Designing a nanobody against a Flavobacterium DUF4348 protein

The target is a DUF4348 domain-containing protein from Flavobacterium. Its site combines strands, acidic loops, two aromatic side chains and the end of the chain. All structures and binding outcomes here are computed predictions, not assay results.

Target sequence: MKKYFLMFFVLIASLSSASYAQNTKTTVEDFNIFFDKFNSDSKFQVSRVIFPLKYQVNNEDFELTDYTMSKDKYKVLTLNRKSDEKYLKRTLSIKKHKATLQQRGLDNGIYVDYIFELKDNKWFLKTWIDQST

Starting nanobody: QVQLVESGGGLVQAGGSLRLSCAASGINLKKYFMAWYRQDPGKQRALVARIGRKGRTFYDDSVKGRFTISRDNAKNTVHLQMNSLKPEDTAVYYCNAIYRSTRERYWGQGTQVTVSS

The two are predicted to dock like this:
Amino acid sequence: MKKYFLMFFVLIASLSSASYAQNTKTTVEDFNIFFDKFNSDSKFQVSRVIFPLKYQVNNEDFELTDYTMSKDKYKVLTLNRKSDEKYLKRTLSIKKHKATLQQRGLDNGIYVDYIFELKDNKWFLKTWIDQST
Amino acid sequence: QVQLVESGGGLVQAGGSLRLSCAASGINLKKYFMAWYRQDPGKQRALVARIGRKGRTFYDDSVKGRFTISRDNAKNTVHLQMNSLKPEDTAVYYCNAIYRSTRERYWGQGTQVTVSS
């Protein structure tokens, strides 16, 4: 199986730049730095979820069914736990305005896409699509 | 006693086709989600294709357009039609039955597929 791994950094707008006009611009948040904090700080995670959180789960016919979750019902996620790698493979795809974390089960039916969106130079969890069995 | 028995594997040249079959006994496949997984040497099994109880299919991106999963509930069988085979398709292929509400799972013994260049 070919491993898809593509990482784009938009951090070239480093604040160390000599361009004086860039001192007024917000630096685009690095996804990997965001993702580490997202998984380690529950208050930060909640502040970076788009509520009401819309997500999809397949039914018994593999048709995607829409669900919503209010902030008060949200359960904190940990999407970078190393011990889980015994049971799933993660593939991260970072594009200019969208990042997708794919989780694919090893010897099991896990099949989830977590979709992050860049809004106002900050990353947010927008949704996930759970097609697990 | 539940058994899933795969057949139809073998050696084929690149560009060729194989049809894998999975025959079940001891369960009624119409109640189960069915899947094909593959195991590369030294690795765990990863999803190739799955089919729901009413026939809706899903494919891993690596096989989409080349492989077709189907079920015949009357014969209690599931098939994987593998077209346009590539050397990277070489693996042991496993049939898998899942009762989603309880997450009960059954595996077959596997069948070897080898694609020569």

Numbering runs sequentially along each chain, not by an antibody scheme. The binder's CDR loops gather around target E60, D61, F62 and T133, while its framework meets target D107, N108 and Y111.

Trial 1 makes F33→I in CDR1 and Y99→R in CDR3. Binder F33 rests against target E60, F62 and T133; Y99 has no lasting contact. Relative to the start, the pair makes the predicted interaction much stronger and becomes the running best. I33 keeps the same partners, R99 stays unengaged, and binder R100 and S101 now reach target E60. Isoleucine may fit better, or CDR3 may settle differently; the two effects are not separated.

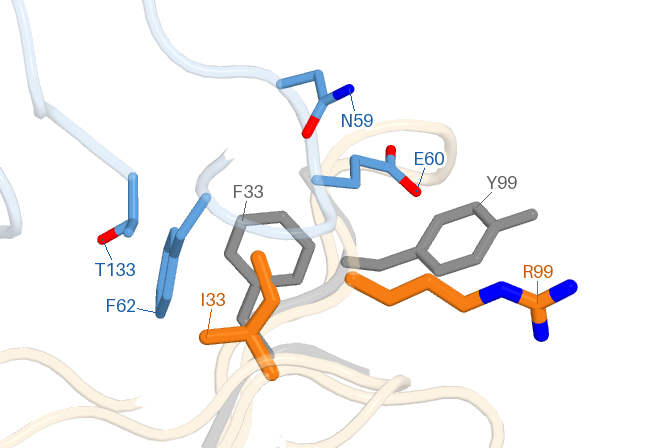
F33→I and Y99→R near target E60, F62 and T133, with old side chains gray, new ones orange and target residues blue. Only one of the repeated predictions is pictured each time, with dashes for its possible hydrogen bonds; the discussion ignores those that don't recur across predictions.

Trial 2 makes F58→Q in CDR2 and R100→K in CDR3. Binder F58 lies against target Y111 and Q131; R100 touches target E60 and T133 and hydrogen-bonds to the N59 backbone. The binder is predicted to outperform the running best, so both changes carry forward. Q58 meets target F62 and hydrogen-bonds to Q131, while K100 bonds to target N58, E60 and S132. Both may suit the polar groups around this patch better.

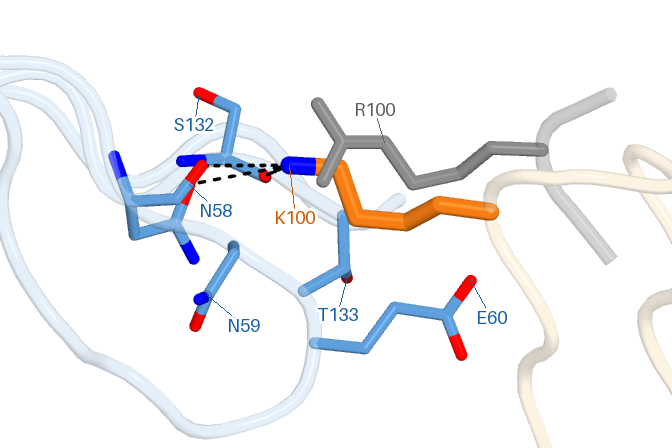
R100→K beside target N58, E60, S132 and T133.

Trial 3 makes Q58→Y and, in CDR3, R105→Q. Binder Q58 contacts target F62 and Q131, and R105 hydrogen-bonds to the target's T133 backbone. Adding these changes should make binding weaker, and they are dropped. Y58 only grazes target Q131, and Q105 has no stable partner. A rigid ring may fit poorly at 58, though either change could be responsible.

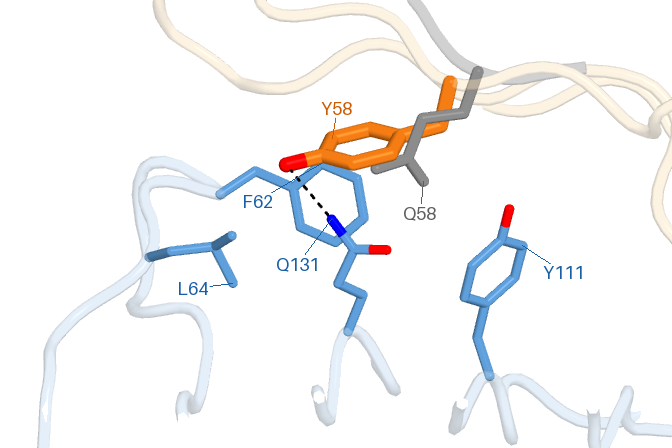
Q58→Y beside target F62, Y111 and Q131.

Trial 4 restores two starting residues with I33→F and Q58→F. Binder I33 touches target E60, F62 and T133, and Q58 touches target F62 and Q131. The binder is expected to bind less tightly, so the running best stands. F33 keeps the same neighbors, while F58 retains target F62 but cannot hydrogen-bond to Q131. Extra bulk at either position may be the cost.

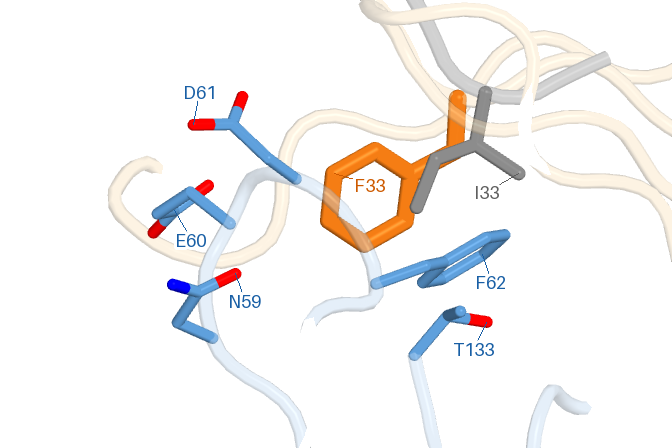
I33→F beside target E60, F62 and T133.

Trial 5 makes I33→T and, in CDR2, G52→A. Binder I33 sits against target E60, F62 and T133, and G52 just brushes the first two. Predicted affinity is compromised, and the pair is set aside. A52 gains packing against target D61 and F62, but T33 keeps only F62. Smaller, more polar threonine plausibly fills isoleucine's space poorly, which could mask alanine's own effect.

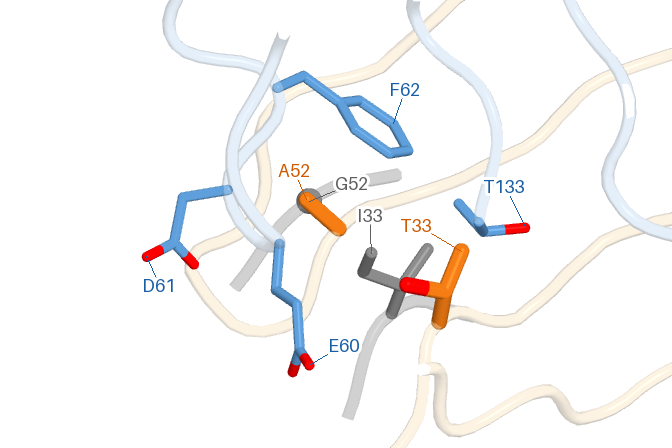
I33→T and G52→A beside target E60, D61, F62 and T133.

Trial 6 makes R50→Q and G52→F, both in CDR2. Binder R50 lies against target F62 and Y111 and hydrogen-bonds to the Q131 backbone; G52 skims target E60 and F62. The variant is predicted to lose affinity and is not kept. F52 reaches target F62 and T133, but Q50 makes only glancing contacts. Glutamine may be too short to replace arginine, or the new ring may displace binder R53, which loses target E60.

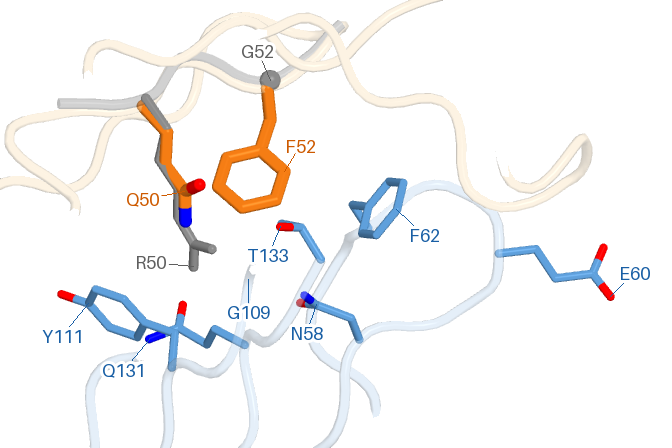
R50→Q and G52→F beside target F62, Y111, Q131 and T133.

Trial 7 makes I98→L and K100→P in CDR3. Binder I98 touches target T133, and K100 engages target N58, E60, S132 and T133. The modelled interaction is neither clearly stronger nor weaker, so the running best stays. L98 still meets target T133, while P100 loses lysine's hydrogen bonds and simply leans on target E60. Those bonds may be worth little in competition with water, or a new one between binder D61 and target Q102 may compensate.

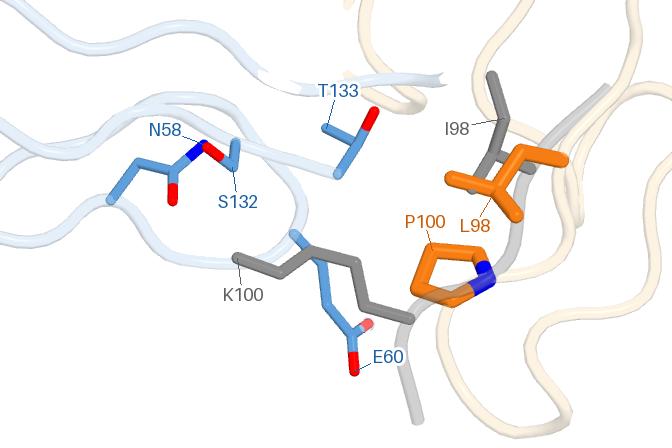
I98→L and K100→P beside target N58, E60, S132 and T133.

Trial 8 makes I33→S and, in CDR2, K54→Y. Binder I33 contacts target E60, F62 and T133, and K54 rests on target D61. The binder is predicted to underperform the running best by a wide margin, and both changes are discarded. S33 hardly reaches the target; Y54 stays against target D61 and bonds to it through its own backbone. Lost packing at 33 is a likely cause, perhaps compounded by removing a positive charge beside an acidic loop.

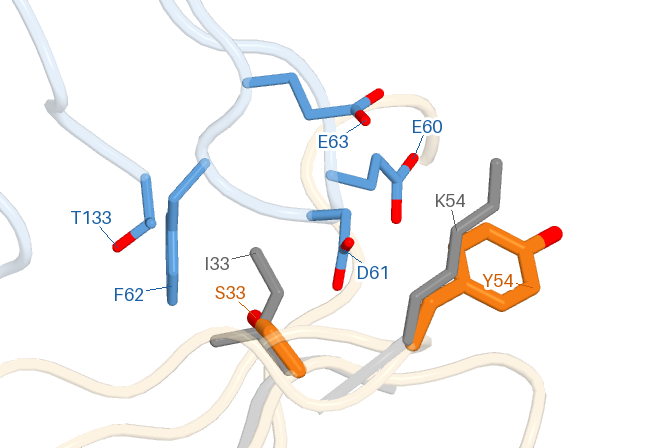
I33→S and K54→Y beside target E60, D61, F62 and T133.

Trial 9 makes I51→F in CDR2 and S101→G in CDR3. Binder I51 grazes target F62, and the S101 backbone hydrogen-bonds to target E60. Binding should be little different, and neither change is adopted. F51 remains marginal and G101 loses contact, while binder R53 gains a salt bridge to target E60. The loss and gain may cancel.

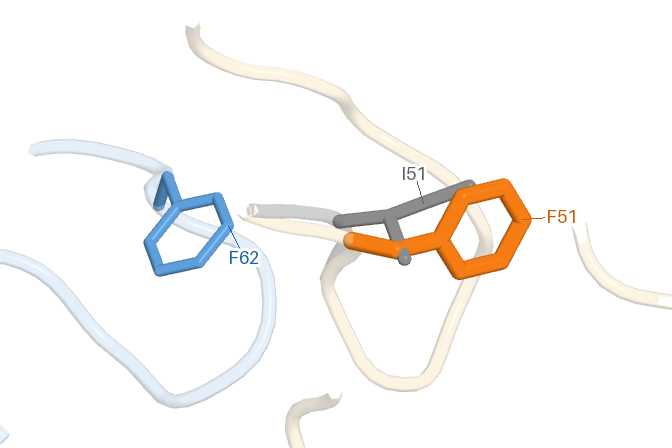
I51→F beside target F62.

Trial 10 makes I33→L and K54→G. Binder I33 packs against target E60, F62 and T133, and K54 against target D61. The binder is expected to bind less tightly, leaving the running best in place. L33 loses target E60, and G54 holds target D61 through its backbone alone. Leucine matches isoleucine in size, so branching may matter, although removing the lysine could also explain the result.

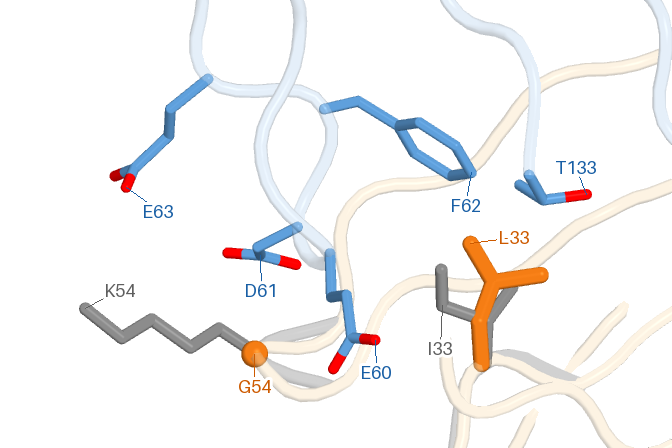
I33→L and K54→G beside target E60, D61, F62 and T133.

Trial 11 makes R56→K in CDR2 and R105→I. Binder R56 touches target D61 and F62, and R105 bonds to the target's T133 backbone. Predicted affinity is essentially unaltered, and the changes are not kept. K56 contacts target F62 and bonds to its backbone, while I105 has no steady partner. The bond from 105 seems dispensable, or is offset by new salt bridges from binder R53 and K54.

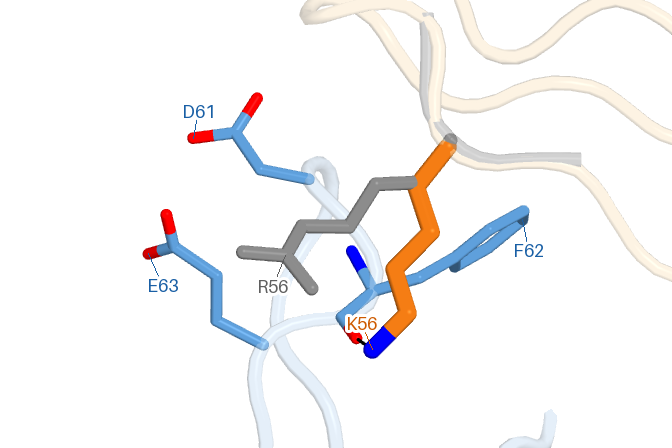
R56→K beside target D61, F62 and E63.

Trial 12 makes L29→F in CDR1 and G52→A. Binder L29 has no lasting contact, and G52 only brushes target E60 and F62. The variant is predicted to gain affinity and becomes the running best. F29 stays unengaged, A52 nestles against target D61 and F62, and binder R53 gains a salt bridge to target D61. The added methyl group probably fills a small gap, which would point to threonine as the problem in trial 5, though F29 could contribute indirectly.

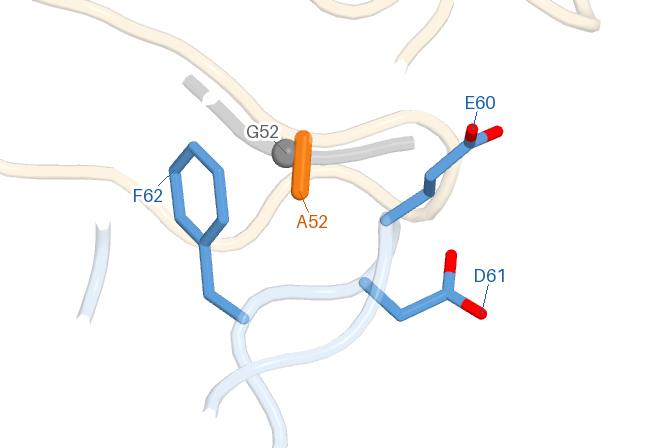
G52→A beside target E60, D61 and F62.

Trial 13 makes I51→Y and Q58→Y. Binder I51 skims target F62, while Q58 touches it and hydrogen-bonds to target Q131. Relative to the running best, the pair makes the computed interaction much weaker and is dropped. Y51 remains marginal, and Y58 keeps both partners and a hydrogen bond, so the contacts do not explain the loss. Still, every trial that puts a ring back at 58 has fared worse.

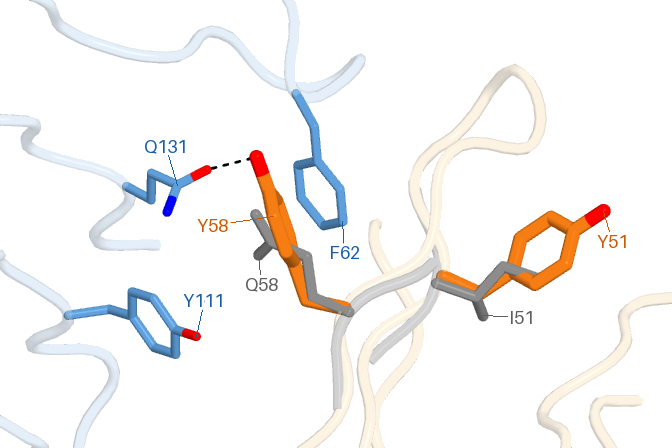
I51→Y and Q58→Y beside target F62, Y111 and Q131.

Trial 14 makes A52→G and, in CDR3, T102→S. Binder A52 sits against target D61 and F62; T102 has no stable contact. The binder is predicted to underperform the running best, which stands. G52 returns to a faint touch, and S102 engages nothing. This mirrors trial 12 with a different companion change, strengthening the inference that the methyl group matters.

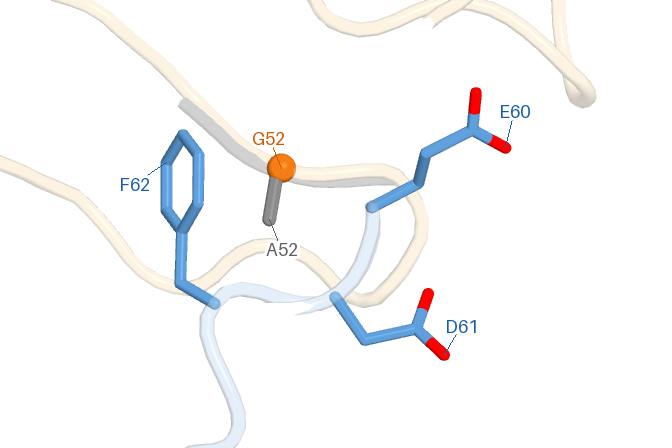
A52→G beside target E60, D61 and F62.

Trial 15 makes A52→S and R99→S. Binder A52 contacts target D61 and F62, and R99 now grazes target E60. These changes should leave binding about the same, and they are not carried forward. Both serines keep their predecessors' contacts, suggesting that a small side chain suffices at 52 and that the charge at 99 matters little.

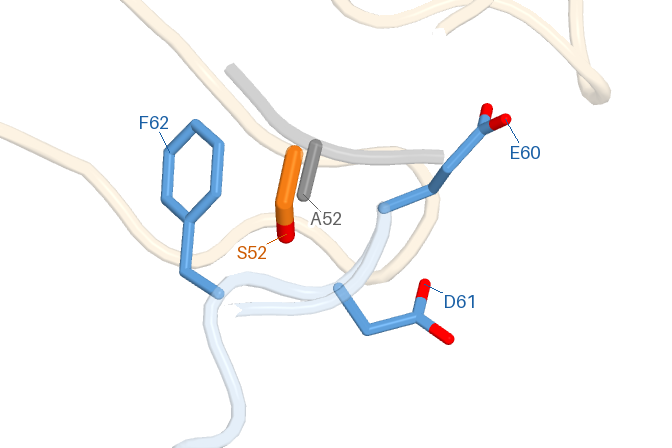
A52→S beside target E60, D61 and F62.

The best design overall comes from trial 12 and is predicted to bind much more tightly than the start, with a confidently modelled interface. It carries L29→F, F33→I, G52→A, F58→Q, Y99→R and R100→K.

Final nanobody: QVQLVESGGGLVQAGGSLRLSCAASGINFKKYIMAWYRQDPGKQRALVARIARKGRTQYDDSVKGRFTISRDNAKNTVHLQMNSLKPEDTAVYYCNAIRKSTRERYWGQGTQVTVSS

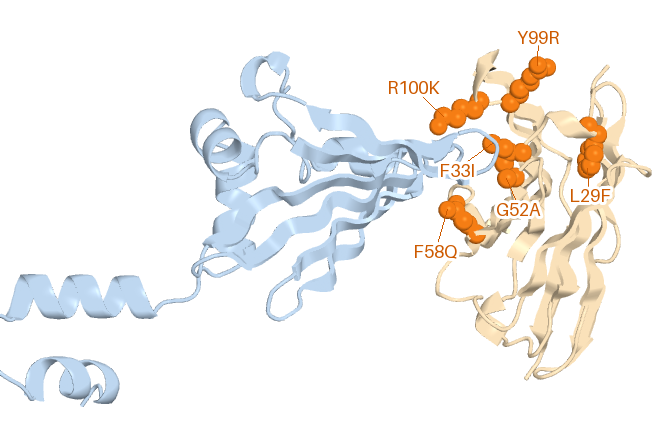
The final complex, with the target pale blue, the binder pale orange and side chains that differ from the start as orange spheres.

The predictions favor a close fit around target F62, bordered by positive charge, although paired changes make each assignment an inference. On the binder, that means isoleucine at 33, alanine or serine at 52, glutamine at 58 and long-reaching arginine at 50, with R53 and K54 facing the target's acidic E60 and D61. Binder framework residues Y37, Q44, R45, L47 and W107, never varied, hold the patch around target D107, N108 and Y111. Binder positions 56, 98 to 101 and 105 appear more tolerant. The predictions disfavor small polar residues at 33, either glycine or a bulky ring at 52, and aromatic side chains at 58.